An arginine stood out on the site, its positive charge set on a helix beside a stretch of small and nonpolar side chains. It belonged to the target, a DUF86 domain-containing protein from Inhella, and the binder was a nanobody (VHH).

Target sequence: MKGTPHSVDEVLRHMLEAADEIIAFVQGMDAKAFEADRKTRNAAVRSLEVIGEAARNLQRHHPEFVELHPNLPLRAAAGMRNALIHGYFEVDWPQVWTTVVRDIPALRRQVQALLVSRA

Starting nanobody: DVQLVESGGGLVQPGGSLRLSCAASESISRFLLMAWYRQGPGEQRELVAVIFSGGSTDYADSVKGRFTISRDNAKNMVYLLMSNLRPEDTAVYYCNRGLFGPWGQGTQVTVSS

Backbone model:
């Protein structure tokens, strides 16, 4: 039997958890502190990768859900992972910081609202 | 924070072309992505096209092969070249630096005979 894809709610919960992790990781930091903190910045990138994979999973396995929610920009979220990796030696940490402080809280709110409305 | 001003919309016949422009008040190279969204009458806003800082792009299925997003970092401009326009492309088009608002005024595209 084919491995069962995670449900929409499971994938949304994974996305929410990763967004919450990022918010917690950077709490109380500014851009300079974030860029200097190798442990924190690498953890944030890992959690961004989880979000991107969750977005791709929804597109691949739950096209009806995606069609019903065009306001959730999953193609942009899915592409974030690939854009963060610019080759072997360089991540654009200022761009990661901007994503983490501007986009991730907004994404978290949208995902949480979806989970509530589906309960 | 960043201000984005959309322009280039208008009335066009089916099959026509338009180029939308988005002028940013600060360097767009500082953002991971820039995107175009649209909202038709009575519809939800939807992602149309995205371009990432590294140059990769993605498109909604409904516009693939007809629309091209591009950016000019030196001019702080993002463009949407729309070709072979259809009535269902009628919408207000918005430029944004991320996944969600805030939203500007947008630029109206109307495709009608």
């Amino acid at each position: 039997m084919k491995g069962t894809p995670h449900s929409v709610d499971e994938v949304l919960r994974h996305m929410l958890e990763a967004a919450d992790e990022i918010i917690a990781f950077v709490q109380g930091m500014d851009a300079k502190a974030f860029e200097a903190d190798r442990k924190t910045r690498n953890a944030a990138v890992r959690s961004l990768e989880v979000i991107g994979e969750a977005a791709r999973n929804l597109q691949r396995h739950h096209p009806e859900f995606v069609e019903l929610h065009p306001n959730l920009p999953l193609r942009a979220a899915a592409g974030m992972r690939n854009a963060l990796i610019h080759g072997y030696f360089e991540v654009d940490w200022p761009q990661v910081w901007t994503t983490v402080v501007r986009d991730i809280p907004a994404l978290r709110r949208q995902v949480q609202a979806l989970l509530v409305s589906r309960a | 924070d960043v201000q984005l001003v959309e322009s280039g919309g208008g009335l066009v016949q089916p099959g026509g072309s338009l180029r939308l422009s988005c002028a940013a008040s600060e360097s767009i190279s500082r953002f991971l992505l820039m995107a175009w969204y649209r909202q038709g009458p009575g519809e939800q806003r939807e992602l149309v096209a995205v371009i990432f800082s590294g140059g990769s792009t993605d498109y909604a299925d409904s516009v693939k092969g007809r629309f091209t997003i591009s950016r000019d970092n030196a001019k702080n401009m993002v463009y949407l070249l729309m070709s072979n326009l259809r009535p269902e492309d009628t919408a207000v088009y918005y430029c944004n630096r991320g996944l969600f608002g805030p939203w500007g005024q947008g630029t109206q595209v109307t495709v009608s005979s």

Residues are numbered sequentially along each chain, not by an antibody scheme. Every structure and every change in binding was a computational prediction, and none was checked by measurement.

In the starting model that arginine, target Arg75, formed salt bridges with binder Asp58 and Asp61. Binder Leu32 in CDR1, Phe52 in CDR2, and Leu99 and Phe100 in CDR3 covered the neighbouring, mostly helical surface. Each trial added a mutation to the parent, meaning the best design up to that point.

## Trial 1: Position 100

As for phenylalanine 100 to tryptophan, the binder ended up with far weaker predicted binding, and the parent was kept. Both rings lay against target Pro73, Ala106, Leu107 and Gln110, and tryptophan added hydrogen bonds to target Gln110 and, through backbone, Asp103. These contacts did not explain the loss. The larger ring may have shifted the binder, since its Phe52 lost touch with target Ala76.

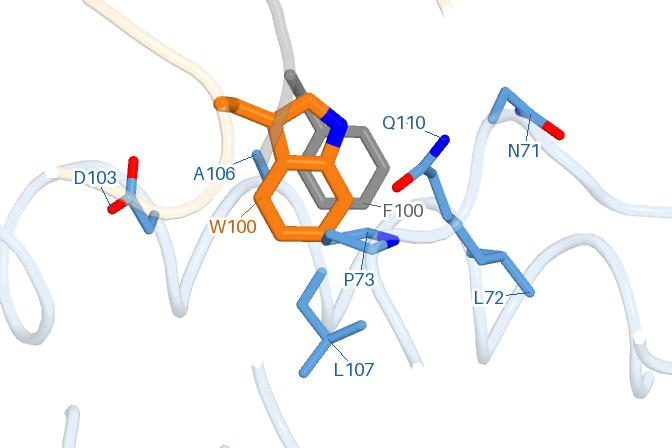
Phenylalanine 100 (gray) to tryptophan (orange), with target residues in blue, including Pro73, Asp103, Leu107 and Gln110. Throughout, dashed lines are the polar contacts of just the one model drawn; only those that persist from model to model count as bonds in the text.

## Trial 2: Position 59

Tyrosine 59 to phenylalanine was predicted to leave complex formation essentially unaffected, and it was not adopted. This CDR2 residue held target Arg75 through a backbone hydrogen bond, which survived removal of the side-chain hydroxyl.

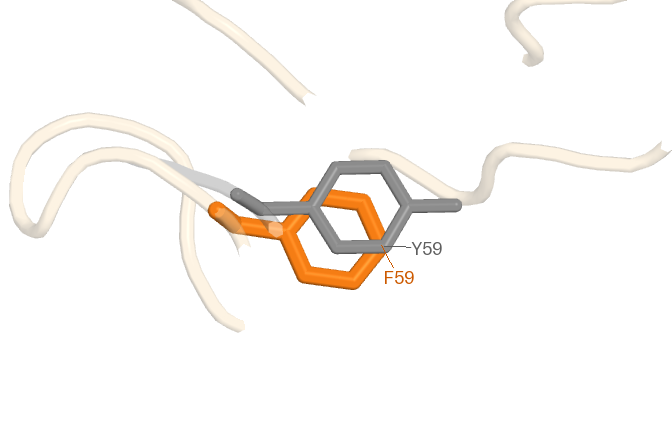
Tyrosine 59 to phenylalanine, with no target residue near enough to draw.

## Trial 3: Position 59

When tyrosine 59 to glutamine was introduced into the parent, predicted binding hardly changed, so the parent stayed. The backbone bond to target Arg75 persisted even without a ring, as one would expect of a contact made by the main chain.

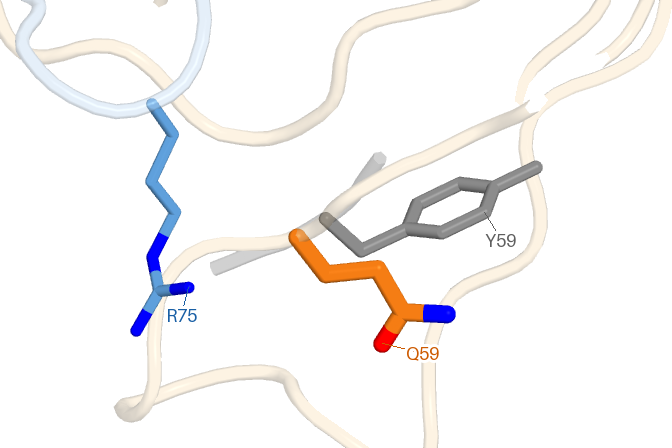
Tyrosine 59 to glutamine, beside target Arg75.

## Trial 4: Position 99

The binder bearing leucine 99 to aspartate was predicted to stick far worse than the parent and was discarded. Leucine had nestled among target Pro73, Ala76, Ala77 and Asp103, with a backbone hydrogen bond to the last. The variant could not be placed reliably on the target. A carboxylate was probably costly to bury in this largely nonpolar spot, especially beside another acid.

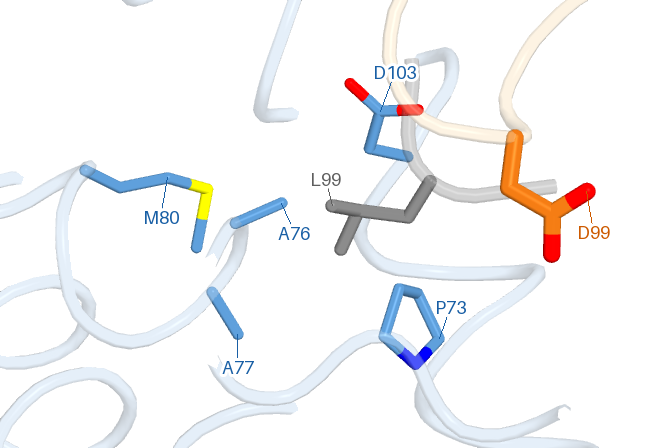
Leucine 99 to aspartate, overlaid on the parent's pose, with target Pro73, Ala76, Ala77 and Asp103.

## Trial 5: Position 32

With leucine 32 to valine, the binder ended up binding better in the prediction and became the new parent. Leucine had touched target Met80, Ala83, Leu84 and Thr99. Valine kept Ala83 and Leu84 and exchanged the others for target Gln95. The shorter side chain may have let CDR1 settle more comfortably while still covering nonpolar surface.

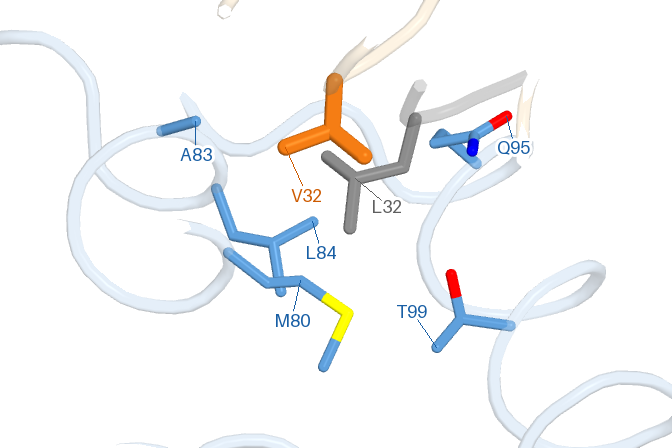
Leucine 32 to valine, with target Met80, Ala83, Leu84, Gln95 and Thr99.

## Trial 6: Position 58

Aspartate 58 to tyrosine strongly disfavored complex formation in the model and was rejected. The aspartate, in CDR2, had rested against target Arg75 and paired with its charge. With tyrosine, no dependable arrangement of the complex emerged. A neutral ring could not form that salt bridge, and its bulk may have added to the cost.

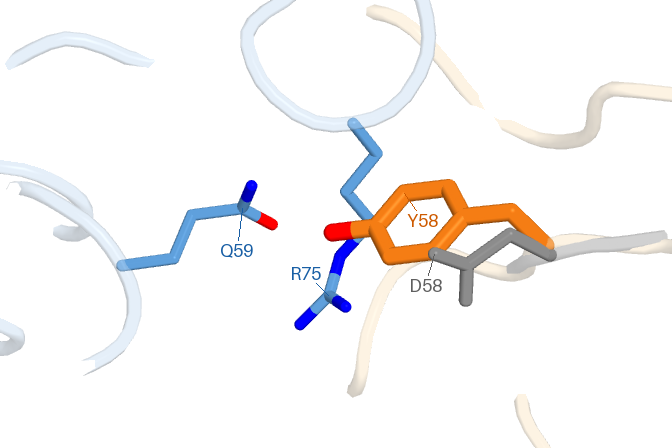
Aspartate 58 to tyrosine, overlaid on the parent's pose, with target Gln59 and Arg75.

## Trial 7: Position 59

When tyrosine 59 to phenylalanine was introduced into the parent that now carried Val32, predicted binding was essentially unchanged. The backbone bond to target Arg75 again remained, and tyrosine was retained.

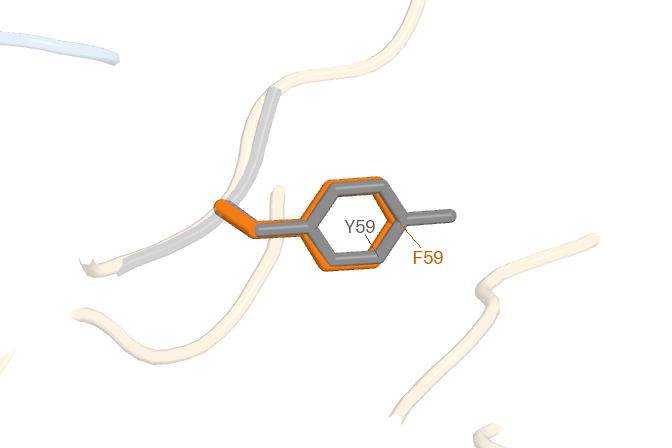
Tyrosine 59 to phenylalanine, with no target residue within drawing range.

## Trial 8: Position 97

The binder bearing arginine 97 to asparagine was predicted to stick better than the parent, and Asn97 was carried forward with Val32. The arginine, in CDR3, had sat near target Arg102, placing two positive charges together. Asparagine instead made backbone and side-chain hydrogen bonds with target Gln95.

Elsewhere, binder Arg30 gained a salt bridge to target Asp92 and binder Leu33 reached target Met80, while binder Asp1 lost its salt bridge to target Arg102. Relief of repulsion and the new polar contacts plausibly both helped.

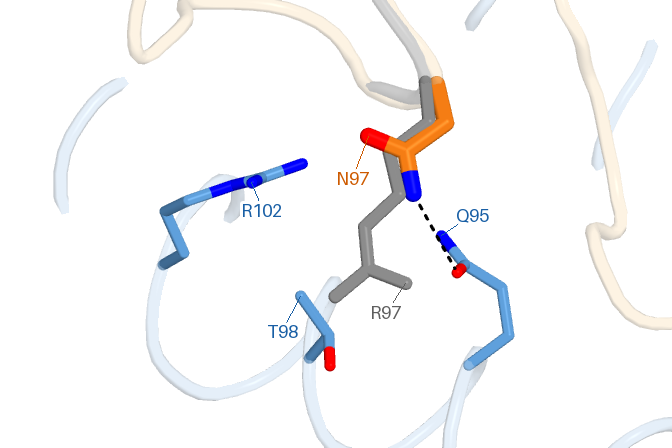
Arginine 97 to asparagine, with target Gln95, Thr98 and Arg102.

## Trial 9: Position 52

As for phenylalanine 52 to leucine, predicted binding ended up far worse, and the parent stood. The ring had covered target Ala76, Gly79 and Ala83, whereas leucine reached only the latter two. Binder Arg30, Gln44 and Leu47 also lost contacts. Alanine and glycine leave a helix face fairly flat, which probably suited a broad ring better than a branched chain.

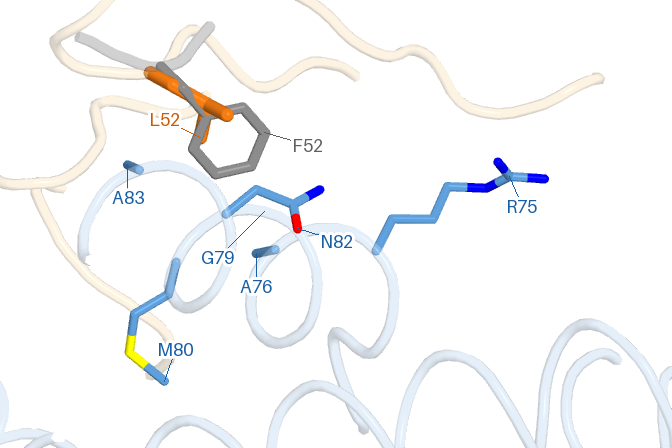
Phenylalanine 52 to leucine, with target Ala76, Gly79, Met80 and Ala83.

## Trial 10: Position 58

Aspartate 58 to tyrosine, now in the parent carrying Asn97, was again predicted to disfavor complex formation heavily and was dropped. The parent paired this aspartate with target Arg75, while the variant had no trustworthy binding geometry. The change in CDR3 apparently had not made that pairing dispensable.

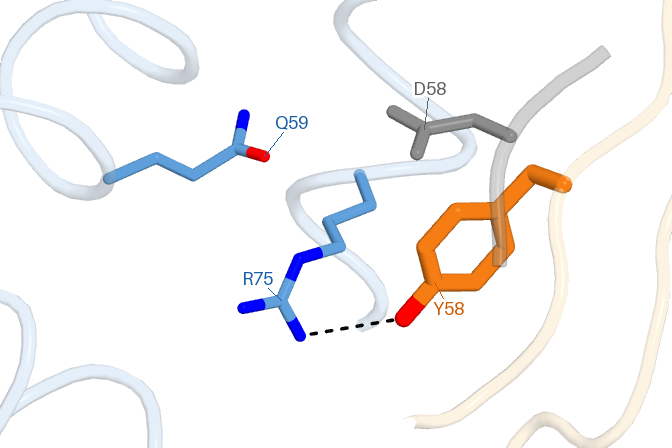
Aspartate 58 to tyrosine, near target Gln59 and Arg75.

## Trial 11: Position 33

When leucine 33 to tyrosine was introduced, modelled binding was greatly weakened, so leucine stayed. This CDR1 position traded nonpolar contact with target Met80 for a backbone hydrogen bond to target Gln95. Binder Asn97 lost its side-chain bond to that glutamine, binder Leu99 left target Ala77, and the salt bridge from binder Arg30 disappeared. The bulky ring seemed to have unsettled its neighbours.

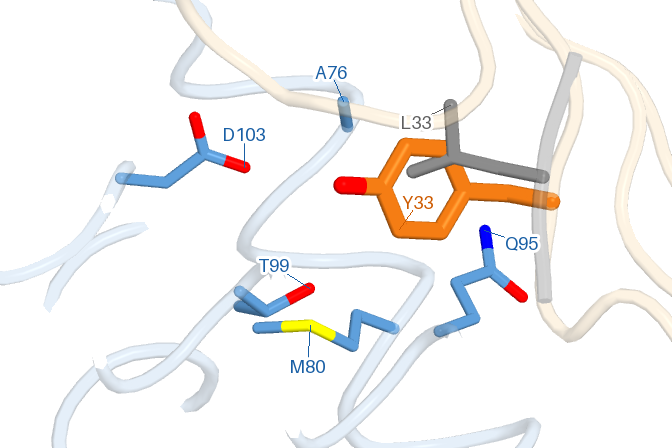
Leucine 33 to tyrosine, with target Met80, Gln95, Thr99 and Asp103.

## Trial 12: Position 52

The binder bearing phenylalanine 52 to tyrosine was expected to stick worse than the parent and was set aside. Tyrosine kept target Gly79 and Ala83 and hydrogen-bonded to the backbone of target Arg75. Like leucine, however, it lost target Ala76, and binder Arg30 and Leu47 again lost contacts. Keeping the ring may explain the smaller penalty, while accommodating the hydroxyl perhaps moved that ring out of place.

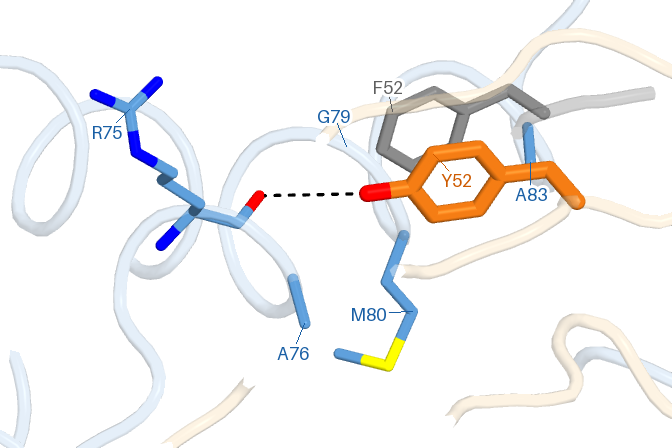
Phenylalanine 52 to tyrosine, with target Arg75, Ala76, Gly79 and Ala83.

## Trial 13: Position 99

With leucine 99 to isoleucine, the binder ended up far weaker in the prediction and was not kept. Isoleucine preserved the contacts with target Pro73 and Asp103, including the backbone bond, but touched target Met80 in place of Ala76 and Ala77. Binder Leu33 and Val50 lost packing too. Hydrophobicity alone was evidently insufficient, and branching nearer the backbone probably fitted the space poorly.

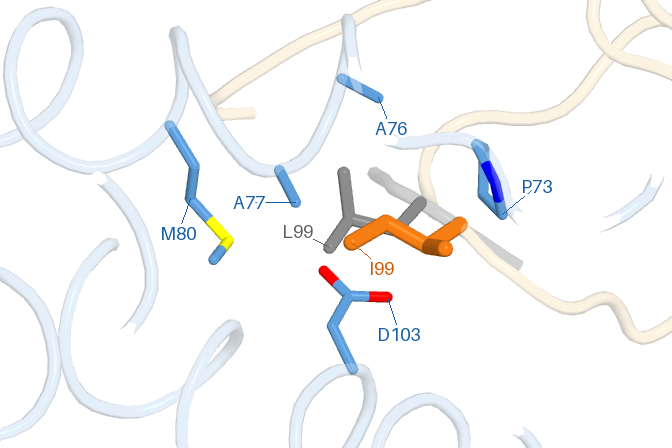
Leucine 99 to isoleucine, with target Pro73, Ala76, Ala77, Met80 and Asp103.

## Trial 14: Position 30

Arginine 30 to glutamine left computed complex formation about the same, and the parent was retained. The arginine, in CDR1, had formed a salt bridge with target Asp92, whereas glutamine only grazed target Gln95. That bridge therefore seemed to contribute little, and its loss was unlikely to account for the declines at binder positions 33 and 52.

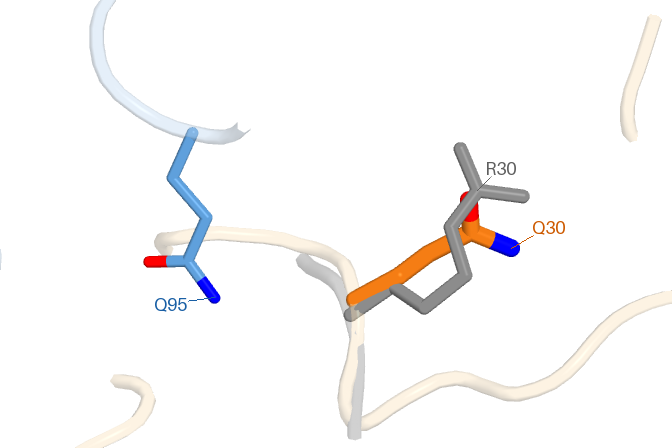
Arginine 30 to glutamine, with the parent overlaid on the variant's pose, beside target Gln95.

## Trial 15: Position 59

When tyrosine 59 to asparagine was introduced, predicted binding stayed much as before, and the mutation was not taken up. Even this small polar residue maintained the backbone bond to target Arg75, further evidence that the side chain mattered little.

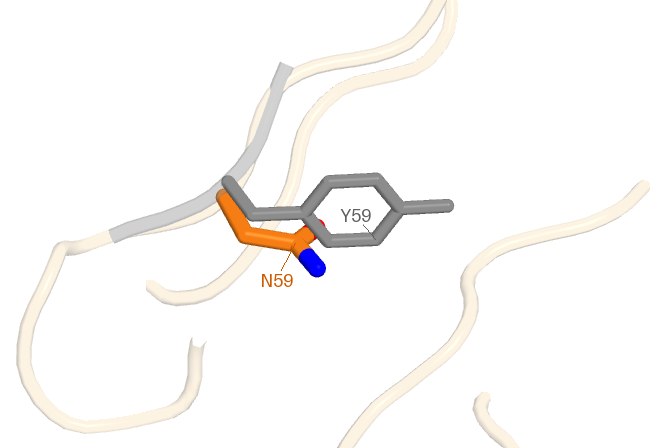
Tyrosine 59 to asparagine, with no target residue close enough to show.

## Trial 16: Position 99

The binder bearing leucine 99 to tyrosine was predicted to hold the target far less well than the parent and was rejected. Its position on the target was too uncertain to assign contacts. The space that leucine filled between target Pro73, Ala76, Ala77 and Asp103 was probably too tight for a phenol ring.

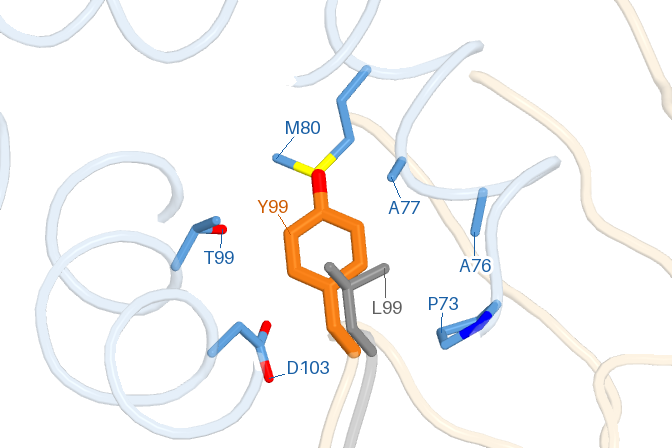
Leucine 99 to tyrosine, overlaid on the parent's pose, with target Pro73, Ala76, Ala77, Met80 and Asp103.

## Trial 17: Position 97

As for asparagine 97 to serine, the binder ended up with better predicted binding, and serine was adopted. The backbone and side-chain hydrogen bonds moved from target Gln95 to target Arg102, the residue that had once faced a like charge here. Binder Ser29 and Phe31 took up backbone bonds to target Gln95, and Phe31 also met target Thr98, although binder Arg30 let go of target Asp92. The smaller polar side chain may have allowed CDR1 and CDR3 each to find a partner.

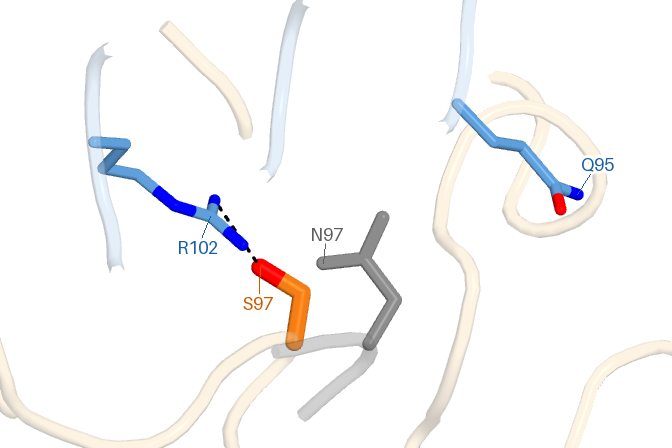
Asparagine 97 to serine, with target Gln95 and Arg102.

## What the target wanted

The best design overall combined leucine 32 to valine with arginine 97 to serine, reached by way of asparagine. It was predicted to bind far better than the starting nanobody, and its interface was modelled with confidence.

Final nanobody: DVQLVESGGGLVQPGGSLRLSCAASESISRFVLMAWYRQGPGEQRELVAVIFSGGSTDYADSVKGRFTISRDNAKNMVYLLMSNLRPEDTAVYYCNSGLFGPWGQGTQVTVSS

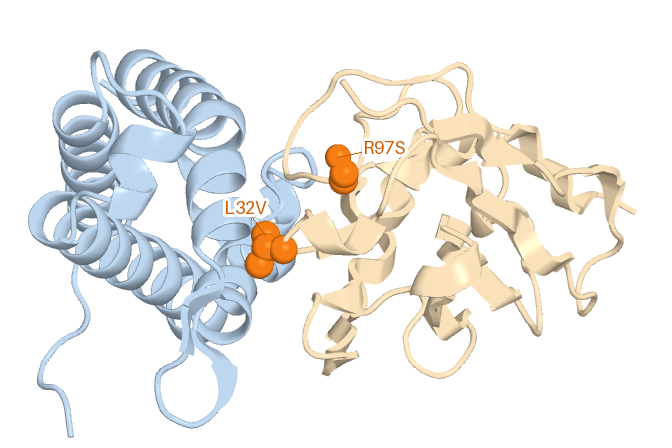
The whole final complex, with the target pale blue, the binder pale orange, and its changed side chains, Val32 and Ser97, as orange spheres.

The predictions favored an interface carried by binder positions 52, 58, 99 and 100. Position 99 called for leucine against target Pro73, Ala76 and Ala77, and position 52 for a plain phenyl ring over target Ala76, Gly79 and Ala83. Phenylalanine suited position 100, near target Leu107, and aspartate suited position 58, opposite target Arg75, though each was compared with only one alternative.

Around that core, the models preferred compact side chains on the binder: nonpolar valine at 32, and a small, neutral hydrogen-bonding residue at 97, facing target Arg102. Binder position 59 accepted every side chain tried, and position 30 could give up its charge.

The predictions argued against a positive charge at binder position 97, tyrosine at 33, 52, 58 or 99, tryptophan at 100, leucine at 52, and an acid or even isoleucine at 99. At the nonpolar positions, they favored a close fit in shape over an extra hydrogen bond.